# Shaping a nanobody against ribosomal protein uL16c

The surface this nanobody covers is a patchwork of strands, loops and helices, where a tryptophan and prolines lie among polar and charged side chains. It belongs to uL16c, a protein of the large chloroplast ribosomal subunit in flowering plants (Mesangiospermae).

Target sequence: MLSPKRTRFRKQHRGRMKGISCRGNHICFGRYALKALEPTWITARQIEAGRRAMTRYVRRGGKIWVRIFPDKPVTVRPAETRMGSGKGSPEYWVSVVKPGRILYEMSGVSETVARTAISLAASKMPIRTKFVRMEM

Starting nanobody: QVQLVESGGGLVQPGGSLRLSCVDSRSISGVLFMNWYRQAPGKERELVAALNSGGSPYYADSVKGRFTISRDNAKNTVYLQMRDLKPEDTAVYYCNLKLLYTFGPSPWGQGTQVTVSS

Co-folded model of the target and the binder:
């Protein structure tokens, strides 16, 4: 029995923990979401800024899901140009985002509240985005 | 502040070609994406092409196979080579950079007009 396919099956869907397949371009957890309309790299700082903007607006109301994770390192300058040893260059982390990717989800609040909270997160993003809601 | 100057637009017949240029006069470091957008009269601005800092391009379906994005790092210039132009390509074209250090949308330049008509 060949096993090369097993290494490819180690990929995990990031949306759900119980093994249910969740495409990154579909709402999986909440009722409302922010969807990317353009390709980009979104930095860890931008992701956190969006999350905080939503959290501050709703305080204890509702639930928020962050659907992207900054798993790609990007260096600011070559290691040989660093002062001292030229090692351990500062790294910034980004999430690679394709058009259609869900960035955030929210539930447990009214559509009016969600639309406002999600628009605050959108203002932190470097690309055009769109408010979407789950089809019923 | 990033200041970008777009050039290379003009009037061209259907099927023709143009090469747009975008110069970053400040030689800004930390550029993650270089982008070309367009806005036709009465329509929203739309992404046409993008090039990440690793050199991988993206094209909108309406221009795929006809447009090519590239850069010359020595000249801090991003190009959009447009071939087989169609009347639907008539728009103001803008370049825009996405930077490592900023939040929210980047400011827009004045753009360069492309008009495709017979």
């Amino acid at each position: 029995m060949l096993s090369p396919k097993r290494t490819r099956f180690r990929k995990q869907h990031r949306g759900r923990m119980k093994g249910i397949s969740c495409r990154g371009n579909h709402i999986c957890f909440g009722r409302y979401a922010l969807k990317a309309l353009e390709p980009t790299w979104i930095t860890a700082r931008q992701i956190e800024a969006g999350r905080r903007a939503m959290t501050r607006y709703v305080r204890r109301g509702g639930k928020i899901w962050v659907r992207i994770f900054p798993d790609k390192p990007v260096t600011v300058r070559p290691a040989e140009t660093r002062m001292g040893s030229g090692k351990g260059s500062p790294e910034y982390w980004v999430s690679v985002v394709k058009p259609g990717r869900i960035l955030y989800e929210m539930s447990g609040v009214s559509e009016t509240v969600a639309r406002t909270a999600i628009s605050l997160a959108a203002s932190k993003m470097p690309i055009r985005t769109k408010f979407v809601r789950m089809e019923m | 502040q990033v200041q970008l100057v777009e050039s290379g637009g003009g009037l061209v017949q259907p099927g023709g070609s143009l090469r747009l240029s975008c110069v970053d006069s400040r030689s800004i470091s930390g550029v993650l994406f270089m982008n070309w957008y367009r806005q036709a009269p009465g329509k929203e601005r739309e992404l046409v092409a993008a090039l990440n800092s690793g050199g991988s391009p993206y094209y909108a379906d309406s221009v795929k196979g006809r447009f090519t994005i590239s850069r010359d790092n020595a000249k801090n210039t991003v190009y959009l080579q447009m071939r087989d132009l169609k009347p639907e390509d008539t728009a103001v074209y803008y370049c825009n950079l996405k930077l490592l250090y900023t939040f929210g949308p980047s400011p827009w330049g004045q753009g360069t007009q492309v008009t495709v008509s017979s």

Every complex here is a model, and every outcome a prediction rather than a measurement. Numbering runs sequentially along each chain, not by an antibody scheme, and mutations are always in the binder.

Initially, the binder's framework meets target Glu38 and Pro39, while its CDR1 and CDR2 loops cover Pro39 through Trp41. CDR3 reaches target Tyr92, the helix around Gln46, and Lys124 and Pro126.

## Leu32Asn and Ser53Tyr

What happens with Leu32Asn in CDR1 and Ser53Tyr in CDR2? The calculation disfavors the pair. Both original residues only graze the target. Asn32 now hydrogen-bonds to target Thr40 and the Trp41 backbone, and both newcomers pack against Trp41, so the contacts do not explain the setback.

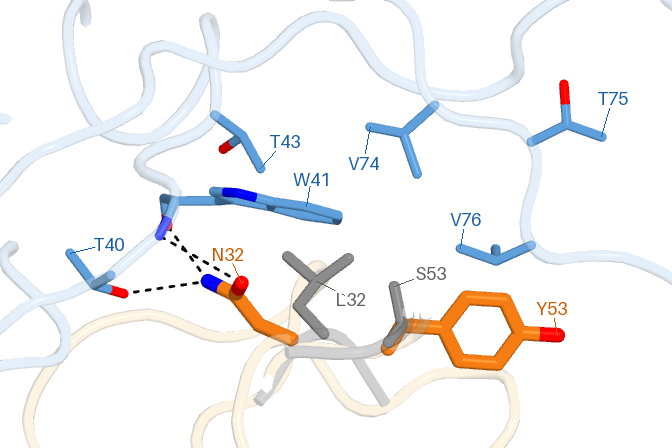
Leu32Asn and Ser53Tyr near target Thr40, Trp41 and Val74, with old side chains gray, new ones orange and target residues blue. Only one of the repeated predictions is pictured each time, with dashes for its possible hydrogen bonds; the discussion ignores those that don't recur across predictions.

## Tyr58Phe and Thr102Glu

How do Tyr58Phe in CDR2 and Thr102Glu in CDR3 fare? They are expected to hurt. Position 58 still rests on target Pro39, position 102 keeps its backbone hydrogen bond to target Gln46, and binder Tyr101 gains contact with target Tyr92. The cause is not evident.

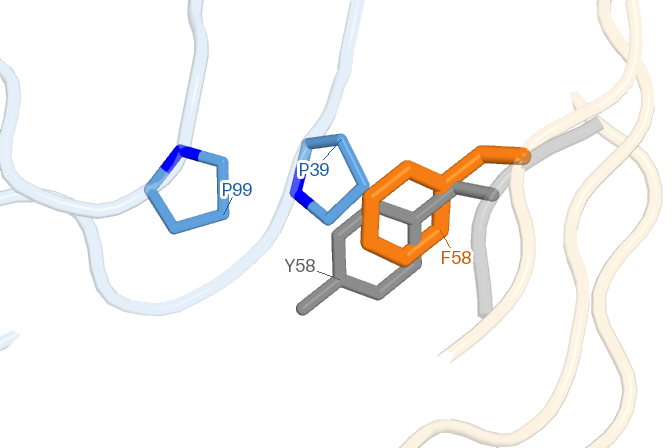
Tyr58Phe beside target Pro39 and Pro99.

## Leu32Asp and Asn52Tyr

What about Leu32Asp with Asn52Tyr in CDR2? This candidate is computed to be very unfavorable. Beforehand, Leu32 brushes target Trp41 and Asn52 lies against it. Afterward, the binder cannot be placed reliably, so its new contacts are unknown.

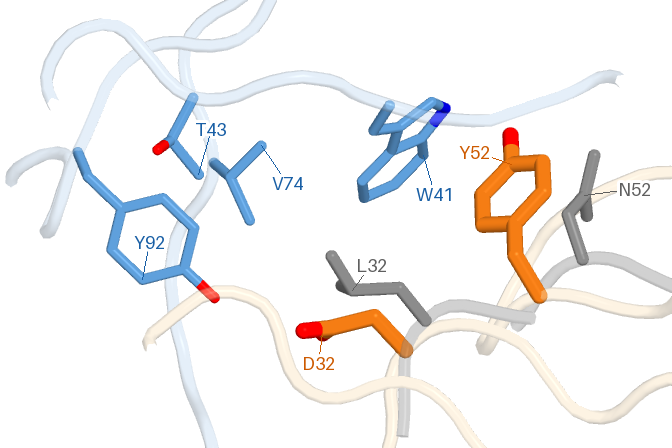
Asn52Tyr and Leu32Asp near target Trp41, Thr43 and Val74.

## Ser53Arg and Lys98Asn

What follows from Ser53Arg with Lys98Asn in CDR3? The modelled interface improves, and this becomes the working design. Where serine hardly reaches target Trp41, the longer arginine lies against Trp41 and Val74 and hydrogen-bonds to the Thr75 backbone. Asn98 stays against target Pro126, trading lysine's hydrogen bond to that backbone for one to target Thr40. Either mutation, or both, may supply the gain.

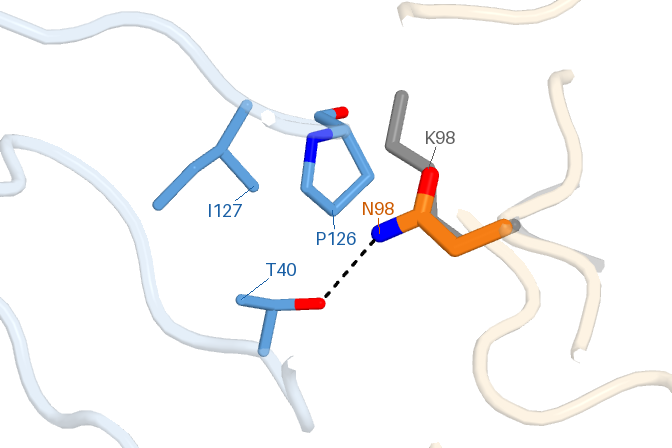
Lys98Asn among target Thr40, Pro126 and Ile127.

## Phe33His and Pro105Ile

How does the working design take Phe33His in CDR1 and Pro105Ile in CDR3? The calculation strongly disfavors them. Phe33 covers target Pro39, Thr40 and Trp41, while Pro105 skims target Met125 and Pro126. No dependable arrangement emerges for their replacements.

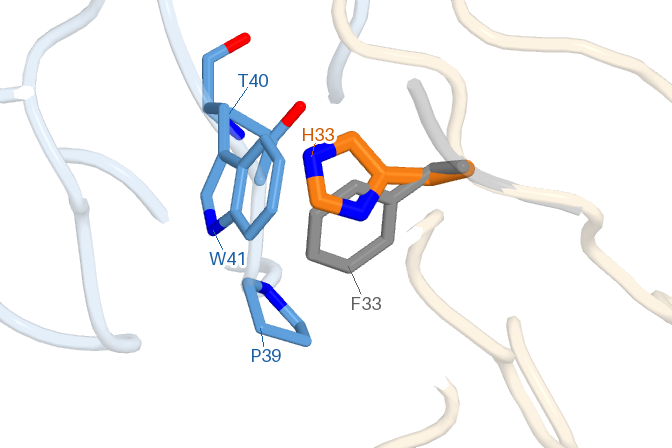
Phe33His, overlaid on the working design's pose, near target Pro39, Thr40 and Trp41.

## Phe33Tyr and Asn98Phe

Do Phe33Tyr and Asn98Phe help or hurt? They are expected to hurt badly, leaving the binder's placement uncertain. Tyrosine adds a hydroxyl to the ring lying on target Trp41, and phenylalanine cannot reproduce asparagine's side-chain hydrogen bonding near target Thr40.

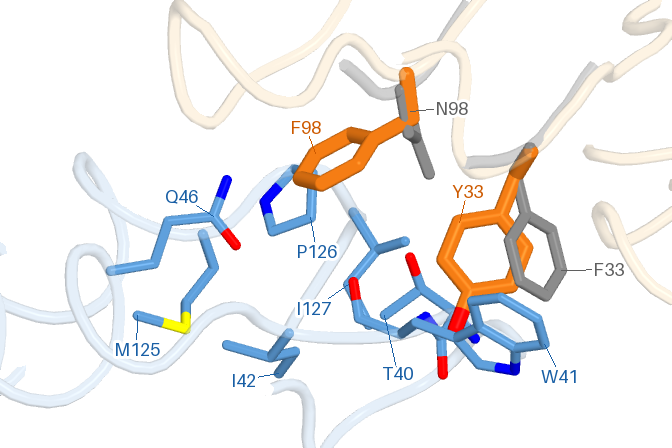
Phe33Tyr and Asn98Phe, overlaid on the earlier pose, near target Thr40, Trp41 and Pro126.

## Arg53Ile and Asn98Trp

Where do Arg53Ile and Asn98Trp lead? The modelled interface deteriorates sharply, with no trustworthy pose. Isoleucine cannot make arginine's hydrogen bond to target Thr75, and tryptophan may be too bulky between target Thr40 and Pro126.

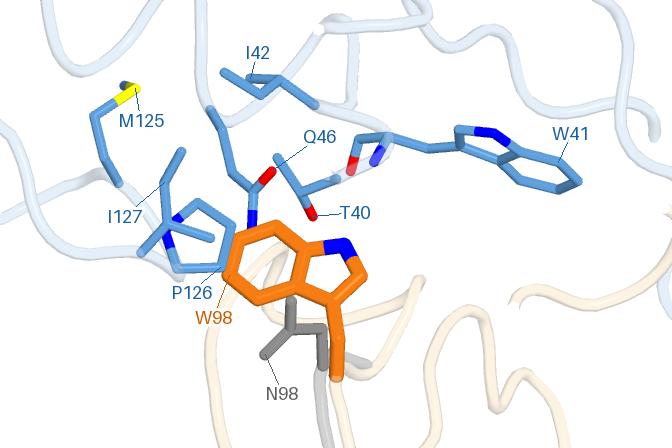
Asn98Trp, superimposed on the earlier pose, near target Thr40, Met125 and Pro126.

## Tyr58Leu and Asn98Arg

And Tyr58Leu with Asn98Arg? The pair is heavily disfavored by the calculation, and its geometry is unresolved. It removes a ring from target Pro39 and Pro99 and puts a long, charged chain where a compact amide meets target Thr40.

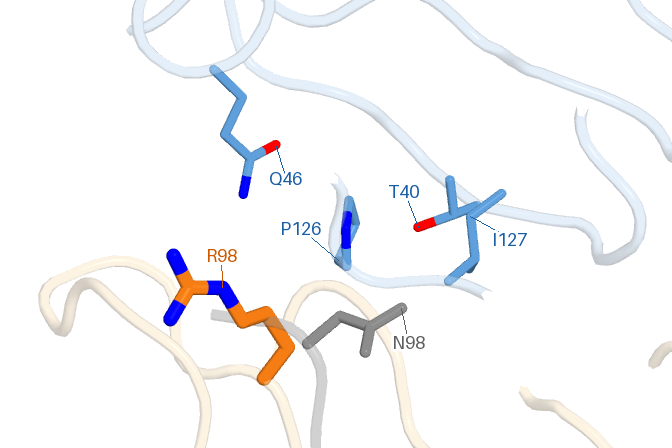
Asn98Arg, overlaid on the earlier pose, near target Thr40, Gln46 and Pro126.

## Gly54Phe and Phe103Glu

What do Gly54Phe in CDR2 and Phe103Glu in CDR3 do? They are computed to be highly unfavorable, yielding no reliable complex. Gly54 only grazes target Trp41, but Phe103 lies along the target helix at Arg45, Gln46 and Ala49. Losing that ring may cost more than glutamate could recover from Arg45's charge.

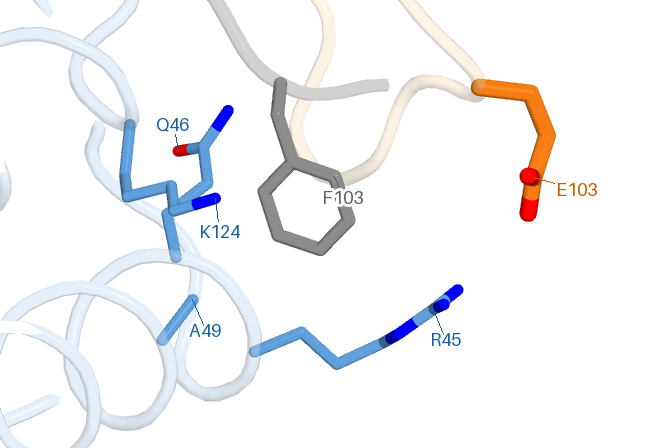
Phe103Glu, placed on the earlier pose, beside target Arg45, Gln46 and Ala49.

## Asn98Glu and Tyr101Phe

How about Asn98Glu and Tyr101Phe, both in CDR3? They are expected to hurt greatly, and the binder finds no convincing position. Tyr101 scarcely meets target Arg45. A negative charge between target Thr40 and Pro126 may be costly, though the mutations cannot be separated.

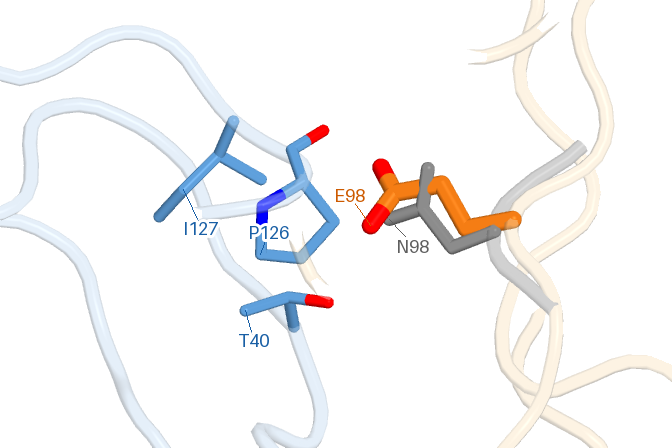
Asn98Glu, overlaid on the earlier pose, among target Thr40, Pro126 and Ile127.

## Arg53Glu and Asn98Phe

What if Arg53Glu accompanies Asn98Phe? The calculation strongly disfavors this candidate and leaves its pose in doubt. The charge beside target Trp41 and Val74 is reversed, and the amide facing target Thr40 is gone.

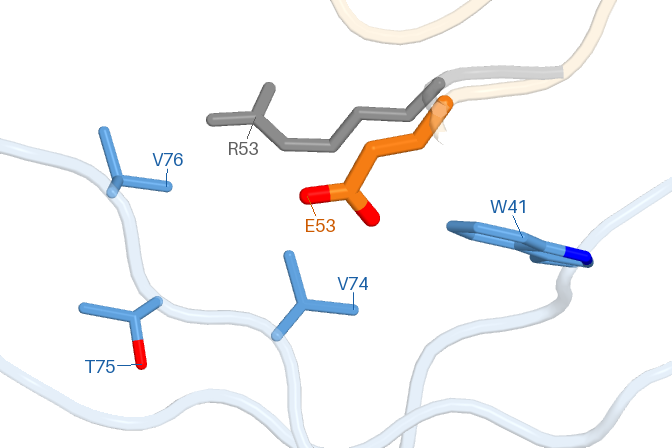
Arg53Glu, superimposed on the earlier pose, near target Trp41, Val74 and Thr75.

## Leu32Met and Pro105Ser

Do Leu32Met and Pro105Ser make a difference? The modelled interface deteriorates. Methionine rests on target Trp41 as leucine does in the working design, and serine, like proline, skims target Met125 and Pro126. These contacts offer no explanation.

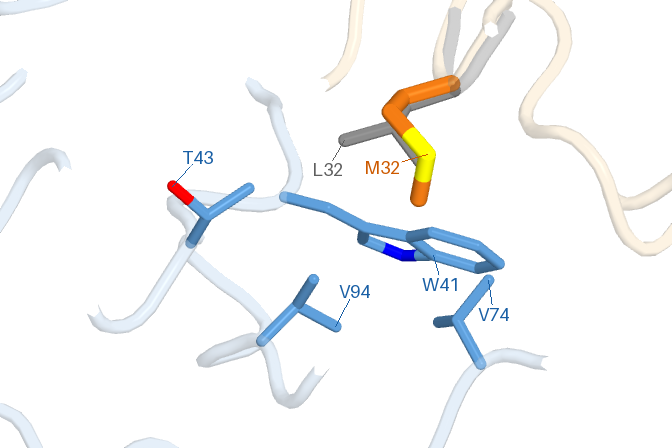
Leu32Met near target Trp41, Thr43 and Val74.

## Asn98Val and Tyr101Phe

What comes of Asn98Val with Tyr101Phe? The result is computed to be far less favorable, with no secure placement. Valine is roughly asparagine's size, but its side chain cannot hydrogen-bond to target Thr40. Removing Tyr101's hydroxyl, near target Arg45, may also contribute.

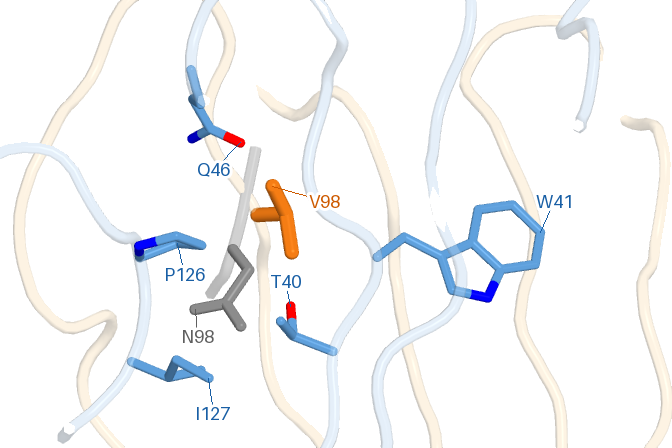
Asn98Val among target Thr40, Trp41 and Pro126.

## Leu100Ile and Pro105Val

How does CDR3 respond to Leu100Ile and Pro105Val? The modelled interface deteriorates severely, and the new contacts cannot be read. Leu100 sits against target Val76 and Tyr92, with Pro105 at the interface's edge. Altered branching or the loss of proline's constraint might reshape the loop.

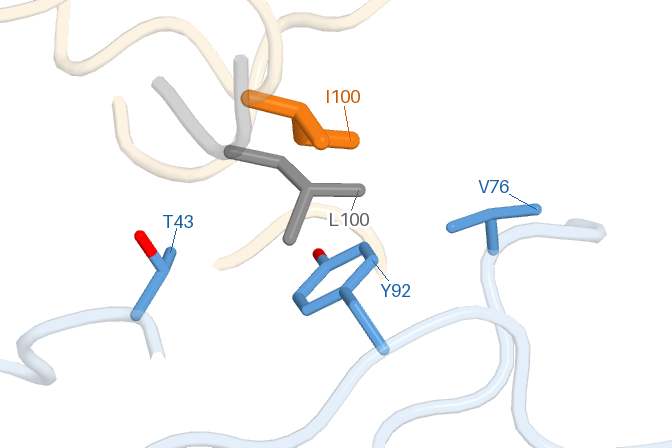
Leu100Ile beside target Thr43, Val76 and Tyr92.

## Leu32Val and Leu99Phe

What should we expect from Leu32Val with Leu99Phe in CDR3? They are strongly disfavored by the calculation, which gives no credible pose. Valine shortens a side chain touching target Trp41, while phenylalanine enlarges one that just reaches target Gln46. Either could be responsible.

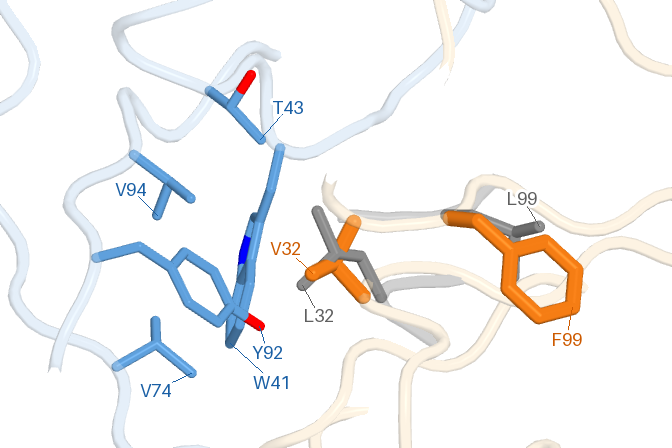
Leu32Val and Leu99Phe with target Trp41, Thr43 and Tyr92.

## Phe33Trp and Gly104Trp

What do Phe33Trp and, in CDR3, Gly104Trp bring? They are expected to hurt considerably. Trp33 covers target Pro39 through Trp41 just as phenylalanine does. Gly104 skirts target Ser123 through Pro126, whereas Trp104 grazes only Ser123, suggesting that bulk keeps this loop from approaching closely.

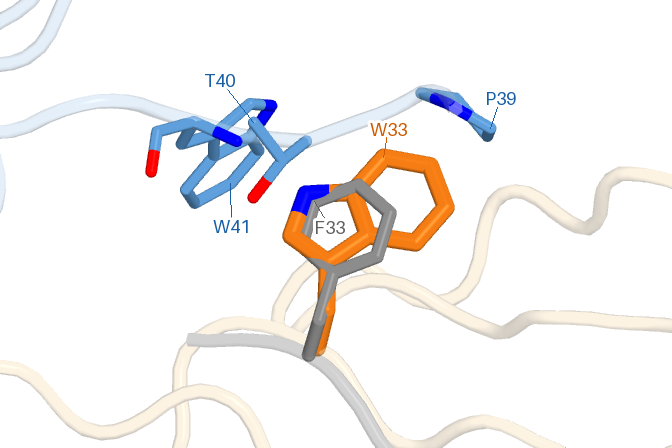
Phe33Trp beside target Pro39, Thr40 and Trp41.

## Phe33Gln and Arg53Leu

Where do Phe33Gln and Arg53Leu take us? The calculation favors them, and both enter the working design. Gln33 exchanges aromatic packing for a hydrogen bond to the target's Pro39 backbone. Leu53 stays on target Trp41 but gives up Val74 and Thr75. Elsewhere, binder Tyr101 settles against target Tyr92, and binder Tyr58 leaves target Pro99. Arginine's extra contacts appear dispensable here, though neither mutation can be credited alone.

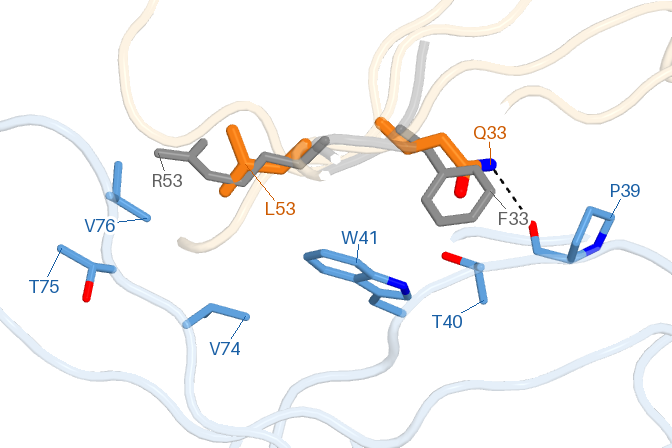
Arg53Leu and Phe33Gln near target Pro39, Trp41 and Val74.

## Asn52Phe and Gly54Asp

How do Asn52Phe and Gly54Asp fare in CDR2? They are computed to be favorable and are carried forward. Phe52 extends asparagine's contact with target Trp41 across Pro39 and Thr40. Asp54 presses against Trp41, which glycine only grazes, and forms a salt bridge with target Lys72. Binder Gln33 also gains packing and a hydrogen bond with target Thr40. Broader coverage and charge pairing plausibly both contribute.

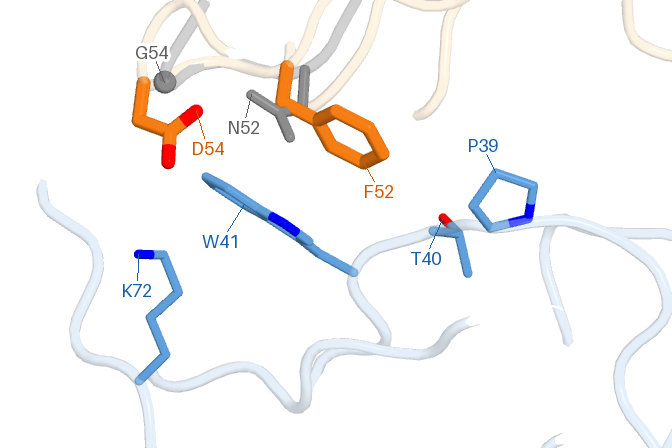
Asn52Phe and Gly54Asp with target Pro39, Thr40, Trp41 and Lys72.

## Phe33Gln, Asn52Phe, Ser53Leu, Gly54Asp and Lys98Asn together

The best design overall carries these five mutations. The calculation favors it greatly over the starting nanobody and models its interface with confidence.

Final nanobody: QVQLVESGGGLVQPGGSLRLSCVDSRSISGVLQMNWYRQAPGKERELVAALFLDGSPYYADSVKGRFTISRDNAKNTVYLQMRDLKPEDTAVYYCNLNLLYTFGPSPWGQGTQVTVSS

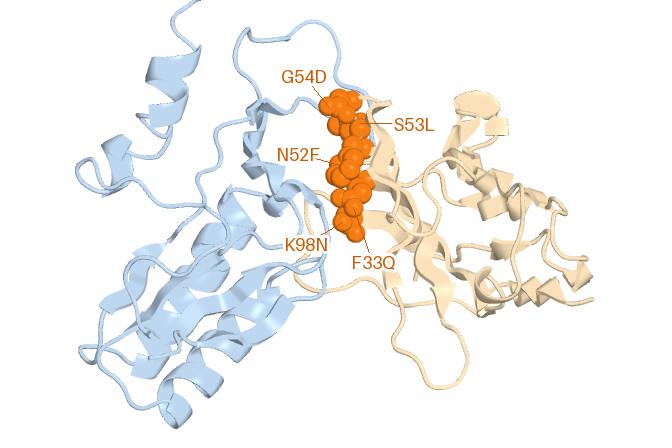
The whole final complex, with the target pale blue, the binder pale orange and side chains that differ from the start as orange spheres.

So what does this target want from a binder? The predictions favor covering target Pro39 through Trp41 with an aromatic ring at binder position 52 and leucine at 53, with an acid at 54 facing target Lys72. They favor neutral amides at binder positions 33 and 98, both hydrogen-bonding to target Thr40.

Around this center, the favored model keeps binder Tyr37, Leu47 and Tyr58 over target Glu38 and Pro39, and pairs binder Glu44 with target Arg128. In CDR3, it keeps nonpolar Leu100 on target Tyr92 and aromatic Phe103 on the helix, while the backbones of Thr102 and Gly104 hydrogen-bond to target Gln46 and Lys124, respectively.

The predictions discourage replacing binder Asn98 with aromatics, valine, arginine or glutamate, trying other rings at 33, and disturbing Leu32, Tyr58 or the stretch from Leu99 to Pro105. Because the mutations come in pairs, these preferences remain inferences, and extra contacts alone do not ensure better predicted binding.